Q: The target is an MmcQ/YjbR family DNA-binding protein from a Candidatus Bathyarchaeota archaeon.

Target sequence: MKTTTKKAKLIKIDPRFERVAADYTGDPSVKRGRMFSSENVLSVNGKIFAMLNKGRFVLKLPKERVDQLVSQRLGLNWGPGPRRLMKEWVAIESTKPSWVELAREAYEFVKEPRS

Starting nanobody, numbered sequentially along the chain: QVQLQESGGGLVQAGGSLRLSCAASGNIDSDYEMGWYRQAPGKERELVASILGDEITDYADSVKGRFTISRDNAKNTVYLQMNSLKPEDTAVYYCAARKSFVPVRVPPGAGEYNYWGQGTQVTVSS

Predicted starting complex, target first:
């Protein structure tokens, strides 16, 4: 059986996400990736902490912080579909909070061992 | 050096279900996104569903609520459970894999590769 290899689809550049990613170029534990949907993701120690998903800035944060952002109408709970919202994920709808600062919060939350 | 083999396609009546499987060989780990695309005659290939890590999935709007992607890392296999099938779901379904993560300093798109299976036909009759 033969598997065909094709070159990756051209990645769309979002300057806001590029600014976030730039803070991590000196951290070998942080990797950058792309989903098939052409979205950008950042991981630390193999765990995703930030991504650009369908034009929205999505972050993994402690539940209490997610609830705070949602209550302030700065974001919405996020999940892979409308019937599956995750408690530690938020999609940012406002330009008021700094993406750079929020990503740092997510990075610190995710890089800590939890088991 | 990733090889992908789809199975589980076939003919099914509208409203029915099928489960596609994609067995991967080679060095697949959590840095790989796995997923399913489909291509109907006369249409462009479109993403159906993908899974990255153990938490992040994405679905085409046309299949949300009906299709579920899942992954068994012990078997190096990704699945697509397709429920409530419609004639519009008729297509060749392709399994795909890509090493999604690279060092941040690597330019976007550089060195990325997509691996594709040969495809499996799904036909949904009225």
């Amino acid at each position: 059986m033969k598997t065909t290899t094709k070159k990756a689809k051209l990645i769309k550049i979002d300057p806001r996400f590029e600014r976030v990613a730039a803070d991590y170029t000196g951290d070998p534990s942080v990797k950058r990736g792309r989903m098939f949907s052409s979205e950008n993701v950042l991981s630390v120690n193999g765990k995703i902490f930030a991504m650009l998903n369908k034009g929205r800035f999505v972050l993994k944060l402690p539940k209490e912080r997610v609830d705070q952002l949602v209550s302030q109408r700065l974001g919405l709970n996020w999940g892979p579909g409308p019937r599956r919202l995750m408690k530690e994920w938020v999609a940012i709808e406002s330009t008021k909070p700094s993406w750079v600062e929020l990503a740092r919060e997510a990075y610190e939350f995710v890089k800590e061992p939890r088991s | 050096q990733v090889q992908l083999q789809e199975s589980g396609g076939g003919l099914v009546q509208a409203g029915g279900s099928l489960r596609l499987s994609c067995a991967a060989s080679g060095n697949i780990d959590s840095d790989y996104e796995m997923g399913w695309y489909r291509q109907a005659p006369g249409k462009e290939r479109e993403l159906v569903a993908s899974i990255l890590g153990d938490e992040i999935t994405d679905y085409a709007d046309s299949v949300k609520g009906r299709f579920t992607i899942s992954r068994d890392n012990a078997k190096n296999t990704v699945y697509l459970q397709m429920n409530s099938l419609k004639p519009e779901d008729t297509a060749v379904y392709y399994c795909a894999a890509r090493k999604s993560f690279v060092p941040v300093r690597v330019p976007p798109g550089a060195g990325e590769y997509n691996y594709w299976g040969q495809g499996t036909q799904v036909t949904v009759s009225s």

A: All structures and binding effects here are computed rather than measured, so they may be mistaken.

Q: What happens with E33M in the nanobody's CDR1, plus V104D and G109F in CDR3?

A: The variant is predicted to bind more weakly, so the starting design remains the reference. In that design, Glu33 rests against target Met35 and Phe36 and hydrogen-bonds to the Phe36 backbone. Val104 nestles among target Ala21, Tyr24, Thr25, Val30 and Lys31, while Gly109 only grazes the target. The variant has no reliable pose. Losing a hydrogen bond or putting a charge in a largely nonpolar patch could each be costly.

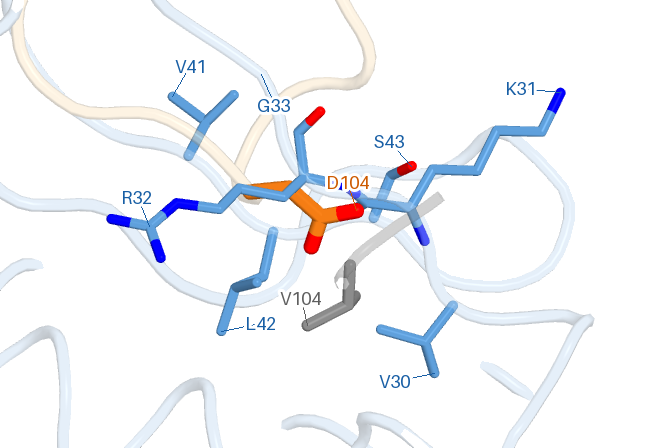
V104D overlaid on the reference pose near target Val30, Lys31 and Arg32, with the old side chain gray, the new one orange and target residues blue. The close-ups each come from a single predicted structure, whose polar contacts are dashed; only those that persist from model to model count as bonds in the text.

Q: What about F101L in CDR3?

A: Computed binding goes up sharply, making this the new reference. Phe101 lies against target Lys31, Arg32, Gly33, Val41, Ser43 and Ile48. Leucine keeps only the Lys31 and Arg32 contacts, and binder Asp31 now packs against target Lys31. Since the smaller residue touches less, the gain may come from fit: a flexible aliphatic chain could settle against these strands more easily than a rigid ring.

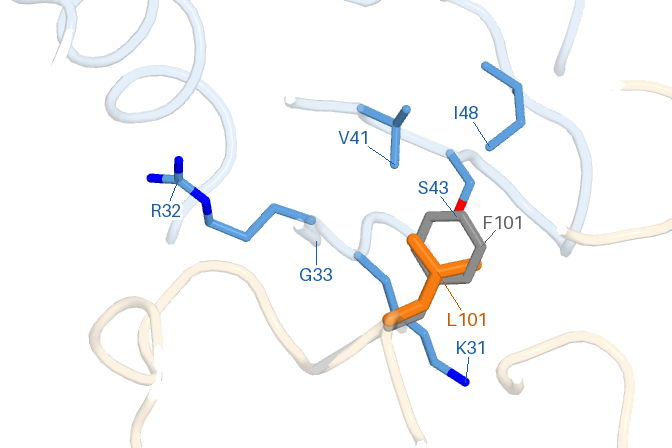
F101L beside target Lys31, Arg32, Val41 and Ile48.

Q: And S100D, V102W and V104H, all in CDR3?

A: They are predicted to impair binding severely, with no dependable pose. In the reference, Ser100 hydrogen-bonds to the backbone of target Arg34, Val102 pairs backbone to backbone with target Arg32, and Val104 fills the patch around target Tyr24. Added charge and bulk may unsettle this closely fitted stretch, though the individual effects cannot be separated.

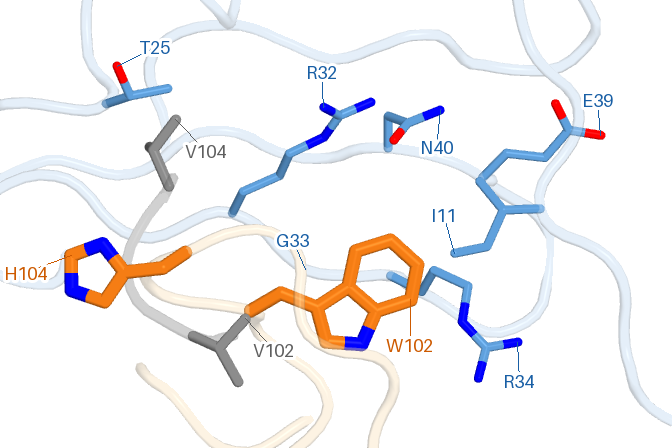
V104H and V102W near target Thr25, Arg32 and Arg34.

Q: How does I56V in CDR2 fare?

A: It is predicted to be tolerated, without a gain, so the reference stays. Valine reaches the same hydrophobic cluster as isoleucine: target Met35, Ile48, Met51 and Trp89. The extra methyl group appears dispensable.

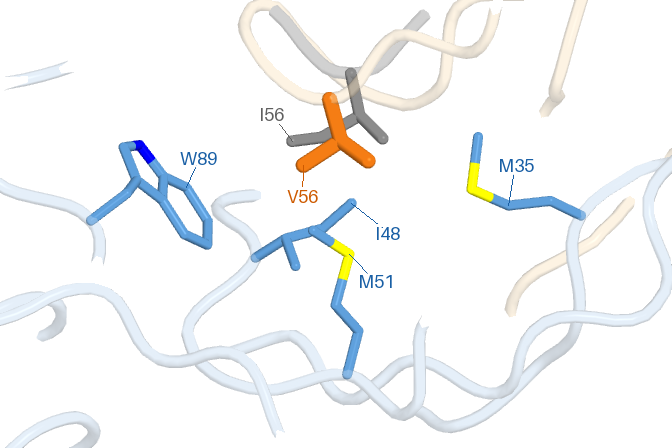
I56V with target Met35, Ile48, Met51 and Trp89.

Q: What do L101F, G109Y and Y113I do in CDR3?

A: Computed binding falls steeply. Phe101 regains its broader footprint, Tyr109 reaches target Leu10 and makes a backbone hydrogen bond to Arg34, and Ile113 meets target Phe36. Meanwhile, binder Arg98 loses its bond to the Arg34 backbone, and binder Ala96 and Leu47 leave Phe36 and Ser37, respectively. Undoing F101L probably contributes, and the new contacts do not compensate.

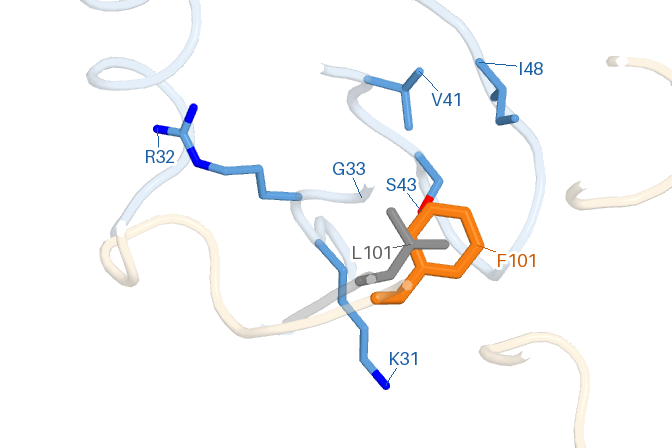
L101F beside target Lys31, Arg32, Val41 and Ile48.

Q: What about S30N in CDR1?

A: Predicted binding is essentially unchanged, and the substitution is not kept. Ser30 has no lasting contact, and asparagine merely brushes target Gly46. A salt bridge appears between binder Asp54 and target Lys47, without evident benefit.

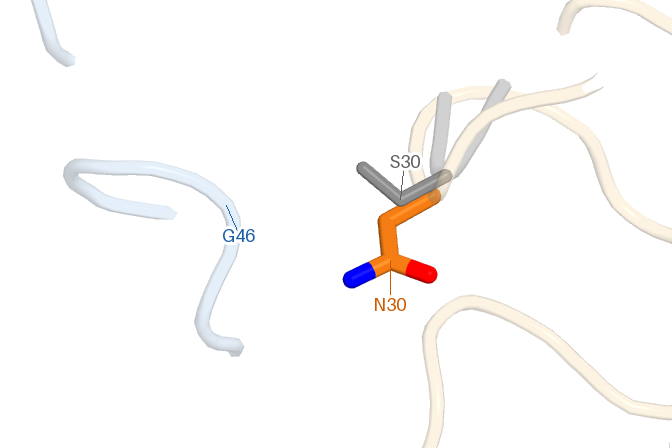
S30N near target Gly46.

Q: How do S100P, N114E and Y115W in CDR3 compare with the reference?

A: This variant is predicted to bind far more weakly. Proline, which has no hydrogen to donate, loses the bond from Ser100 to the target's Arg34 backbone, and binder Asp31 no longer packs against target Lys31. Positions 114 and 115 only skim the target's N-terminus before and after. That makes proline the likeliest cause, though it is not isolated.

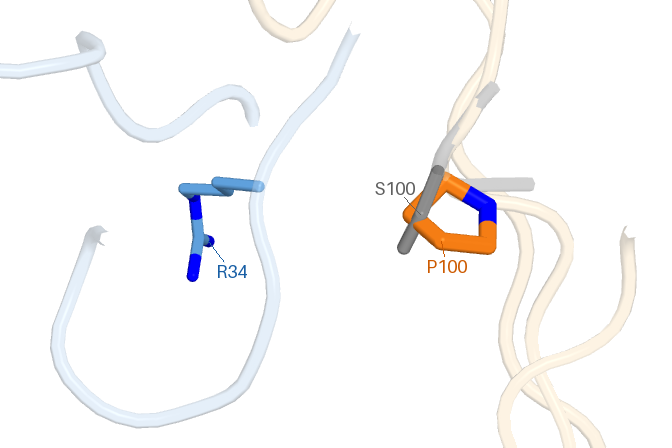
S100P beside target Arg34.

Q: And L101Y alone?

A: It is predicted to be highly damaging. Leucine's packing against target Lys31 and Arg32 gives way to a complex with no reliable pose. Tyrosine and phenylalanine both fare worse than leucine, suggesting that this site accommodates aromatic rings poorly.

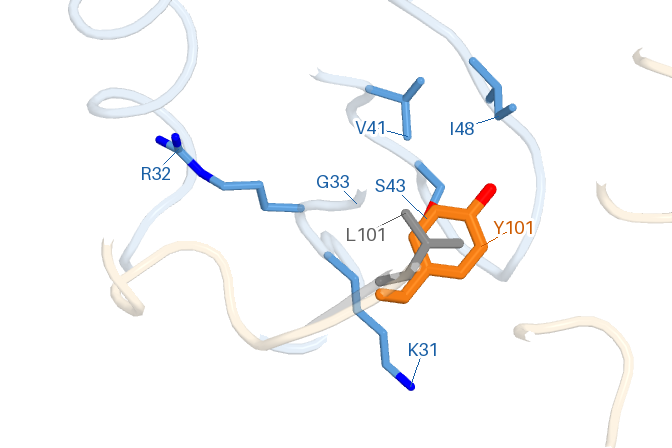
L101Y near target Lys31, Arg32, Val41 and Ile48.

Q: What does R98L do in CDR3?

A: It is predicted to diminish binding greatly. Arg98 hydrogen-bonds to the backbone of target Arg34 and Met35 and leans on Phe36. Leucine retains only the Phe36 contact, and binder Leu47 and Ala96 lose their packing too, although binder Arg105 gains a bond to the target's Thr25 backbone. Arg98's hydrogen bonds seem to outweigh any repulsion from the nearby positive charge of Arg34.

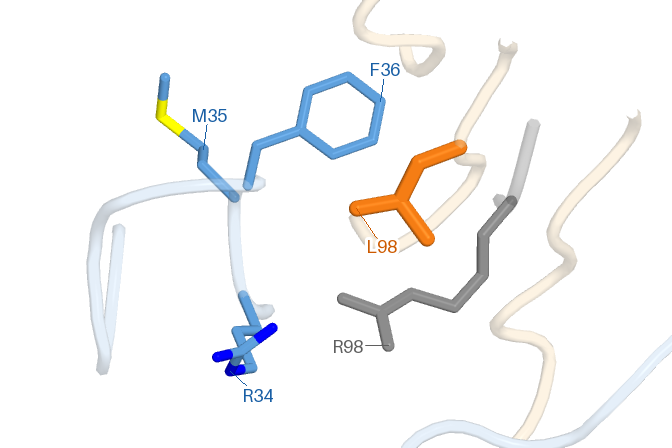
R98L with target Arg34, Met35 and Phe36.

Q: What about I56V and D58S in CDR2, with Y113F in CDR3?

A: The combination is predicted to improve binding and becomes the reference. Val56 keeps the hydrophobic cluster, Ser58 preserves the hydrogen bond that aspartate makes to target Ser37, and Phe113 gives up only glancing contacts with target Thr5 and Lys6. These contacts do not explain the gain. I56V is neutral alone, which points toward the other substitutions or a joint effect.

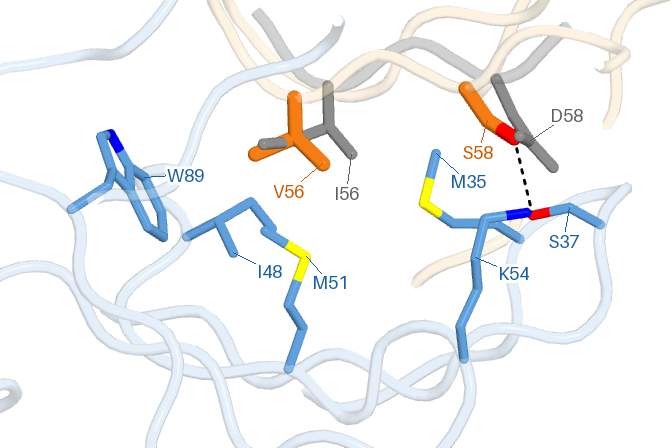
I56V and D58S with target Met35, Ser37, Lys54 and Trp89.

Q: How about V56R and S58A in CDR2, with A97P in CDR3?

A: Computed binding drops heavily, and no convincing pose emerges. Arginine brings a long, charged chain to the target's hydrophobic cluster, and alanine lacks the hydroxyl that bonds to target Ser37. Ala97 only grazes target Phe36, but proline could distort the base of CDR3. Any of these might be responsible.

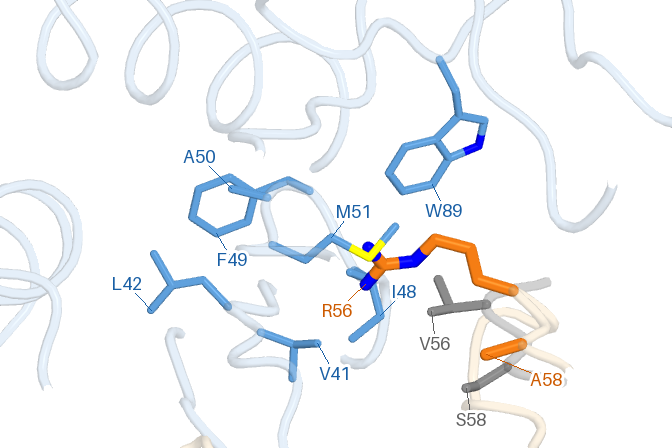
V56R and S58A overlaid on the reference pose near target Ile48, Met51 and Trp89.

Q: And E33T and G35L in CDR1, with P103K in CDR3?

A: They are predicted to weaken binding substantially. Threonine loses Glu33's packing and its hydrogen bond to the target's Phe36 backbone. Leu35 has no stable contact where glycine just touches Phe36, and position 103 stays marginal. Binder Tyr37 and Ser50 also separate from Phe36, suggesting that the pocket around this ring is disrupted.

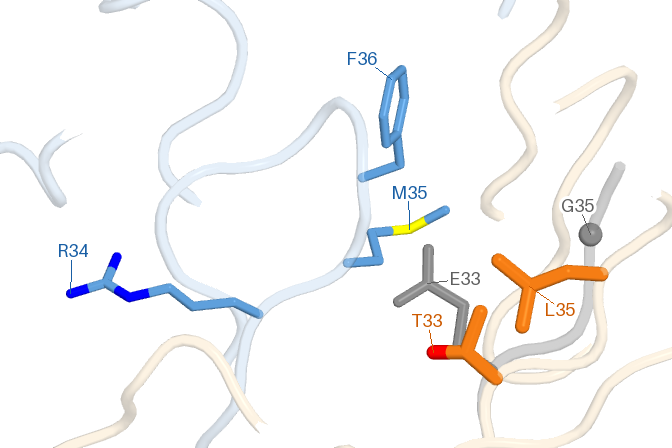
E33T and G35L near target Arg34, Met35 and Phe36.

Q: What does T57A in CDR2 do?

A: Computed binding holds level, so the reference stands. Threonine and alanine both make only faint contact with target Met35 and Pro80, leaving little to gain or lose.

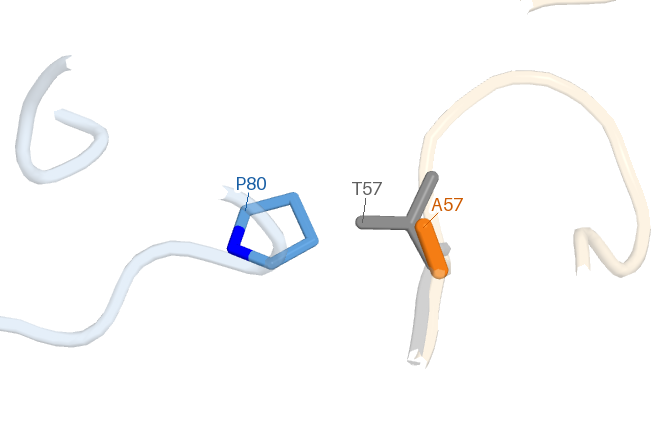
T57A near target Pro80.

Q: What about F113Y in CDR3?

A: The predicted effect is negligible, and Phe113 stays. Tyrosine rests on target Thr5, whereas phenylalanine has no persistent contact. With both this reversal and I56V neutral, D58S is the likeliest source of the earlier gain, perhaps because serine is cheaper to strip of water than charged aspartate.

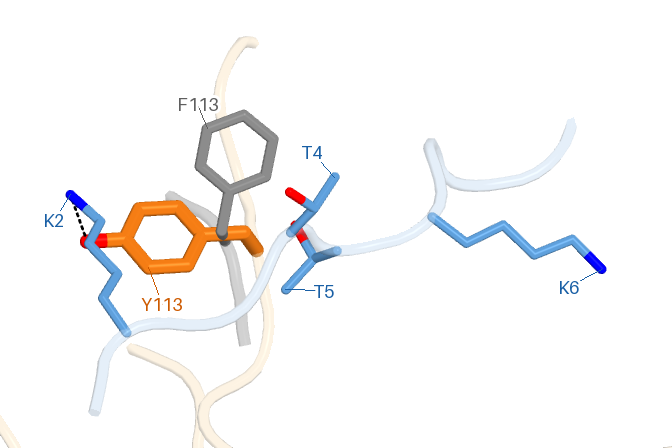
F113Y near target Thr4, Thr5 and Lys6.

Q: How does S30N fare on the current reference?

A: It is again predicted to be tolerated, with no advantage, and is left out. Both small polar residues just brush target Gly46 at the edge of the interface.

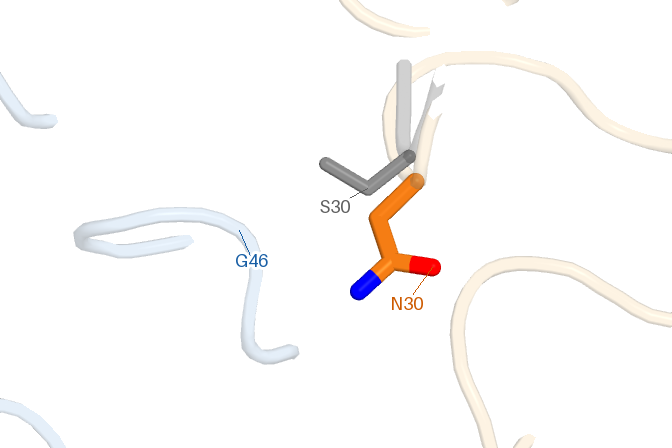
S30N beside target Gly46.

Q: And L52V and Y59F in CDR2, with V102P in CDR3?

A: The variant is predicted to bind much more weakly and lacks a trustworthy pose. Leu52 contacts target Met35, Val41 and Ile48, which a shorter valine may struggle to reach. Tyr59 rests on target Pro80, as phenylalanine plausibly could. Proline removes the backbone NH at 102, potentially breaking the pairing with target Arg32. The causes remain entangled.

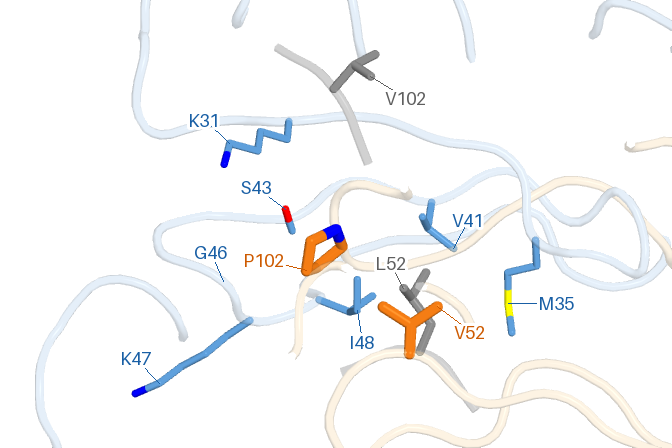
L52V and V102P overlaid on the reference pose near target Lys31, Met35, Val41 and Ile48.

Q: What about F113L in CDR3?

A: Computed binding barely moves, and the reference is retained. Neither side chain holds a lasting contact with the target, which probably explains why the ring is dispensable.

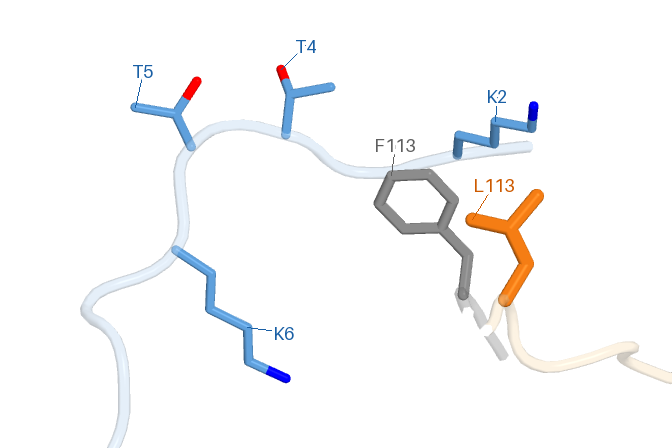
F113L near target Thr4, Thr5 and Lys6.

Q: What happens with E55L and S58P in CDR2, plus L101Y in CDR3?

A: Together they are predicted to be very damaging, with no reliable pose. Glu55 forms a salt bridge with target Lys60 and a hydrogen bond to Trp89, neither of which leucine's side chain can supply. Proline lacks Ser58's hydroxyl for target Ser37. However, L101Y is heavily penalized alone, so the cost of the others is unknown.

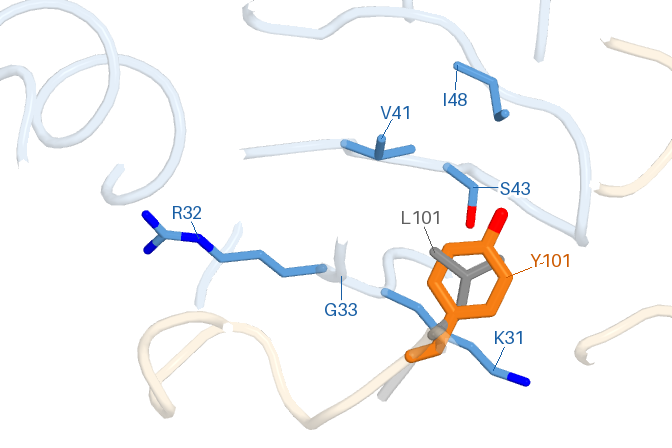
L101Y with target Lys31, Arg32 and Ser43.

Q: Which design comes out best?

A: The one carrying I56V, D58S, F101L and Y113F. It is predicted to bind far more tightly than the start, with moderate confidence in its modelled interface.

Its sequence is: QVQLQESGGGLVQAGGSLRLSCAASGNIDSDYEMGWYRQAPGKERELVASILGDEVTSYADSVKGRFTISRDNAKNTVYLQMNSLKPEDTAVYYCAARKSLVPVRVPPGAGEFNYWGQGTQVTVSS

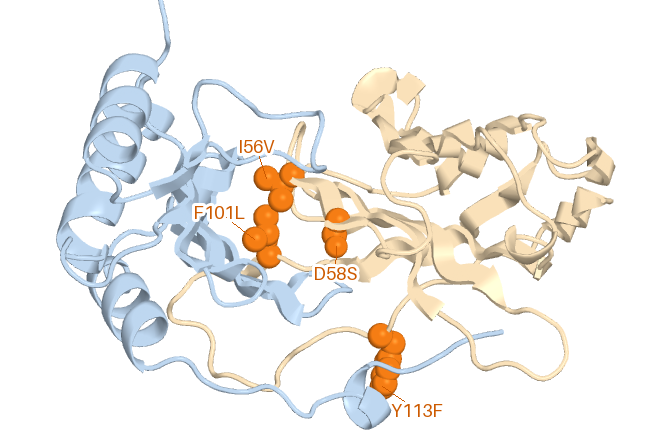
The whole final complex, with the target pale blue, the binder pale orange and side chains that differ from the start as orange spheres.

Q: What does this target want from a binder?

A: The predictions favor a close fit along target residues 31 to 37. The clearest preferences are leucine rather than an aromatic ring at binder position 101, and Arg98 to hydrogen-bond to the target backbone. Binder Glu33, Tyr37, Leu47, Ser50, Ala96 and Arg98 surround target Phe36, while Ser100 and Val102 supply further bonds to the target backbone.

In CDR2, the models favor Leu52 and either valine or isoleucine at 56 against the hydrophobic cluster, probably a small neutral hydroxyl at 58, and Glu55 facing target Lys60. Val104 suits the nonpolar patch around target Tyr24. Binder positions 30, 57 and 113 tolerate the modest single changes tried.

The predictions argue against charge at 56 or 104, proline at 100 or 102, and disturbing the pocket for Phe36, although those warnings rest on combined substitutions. Fit and preserved hydrogen bonds appear to matter more than extra contact.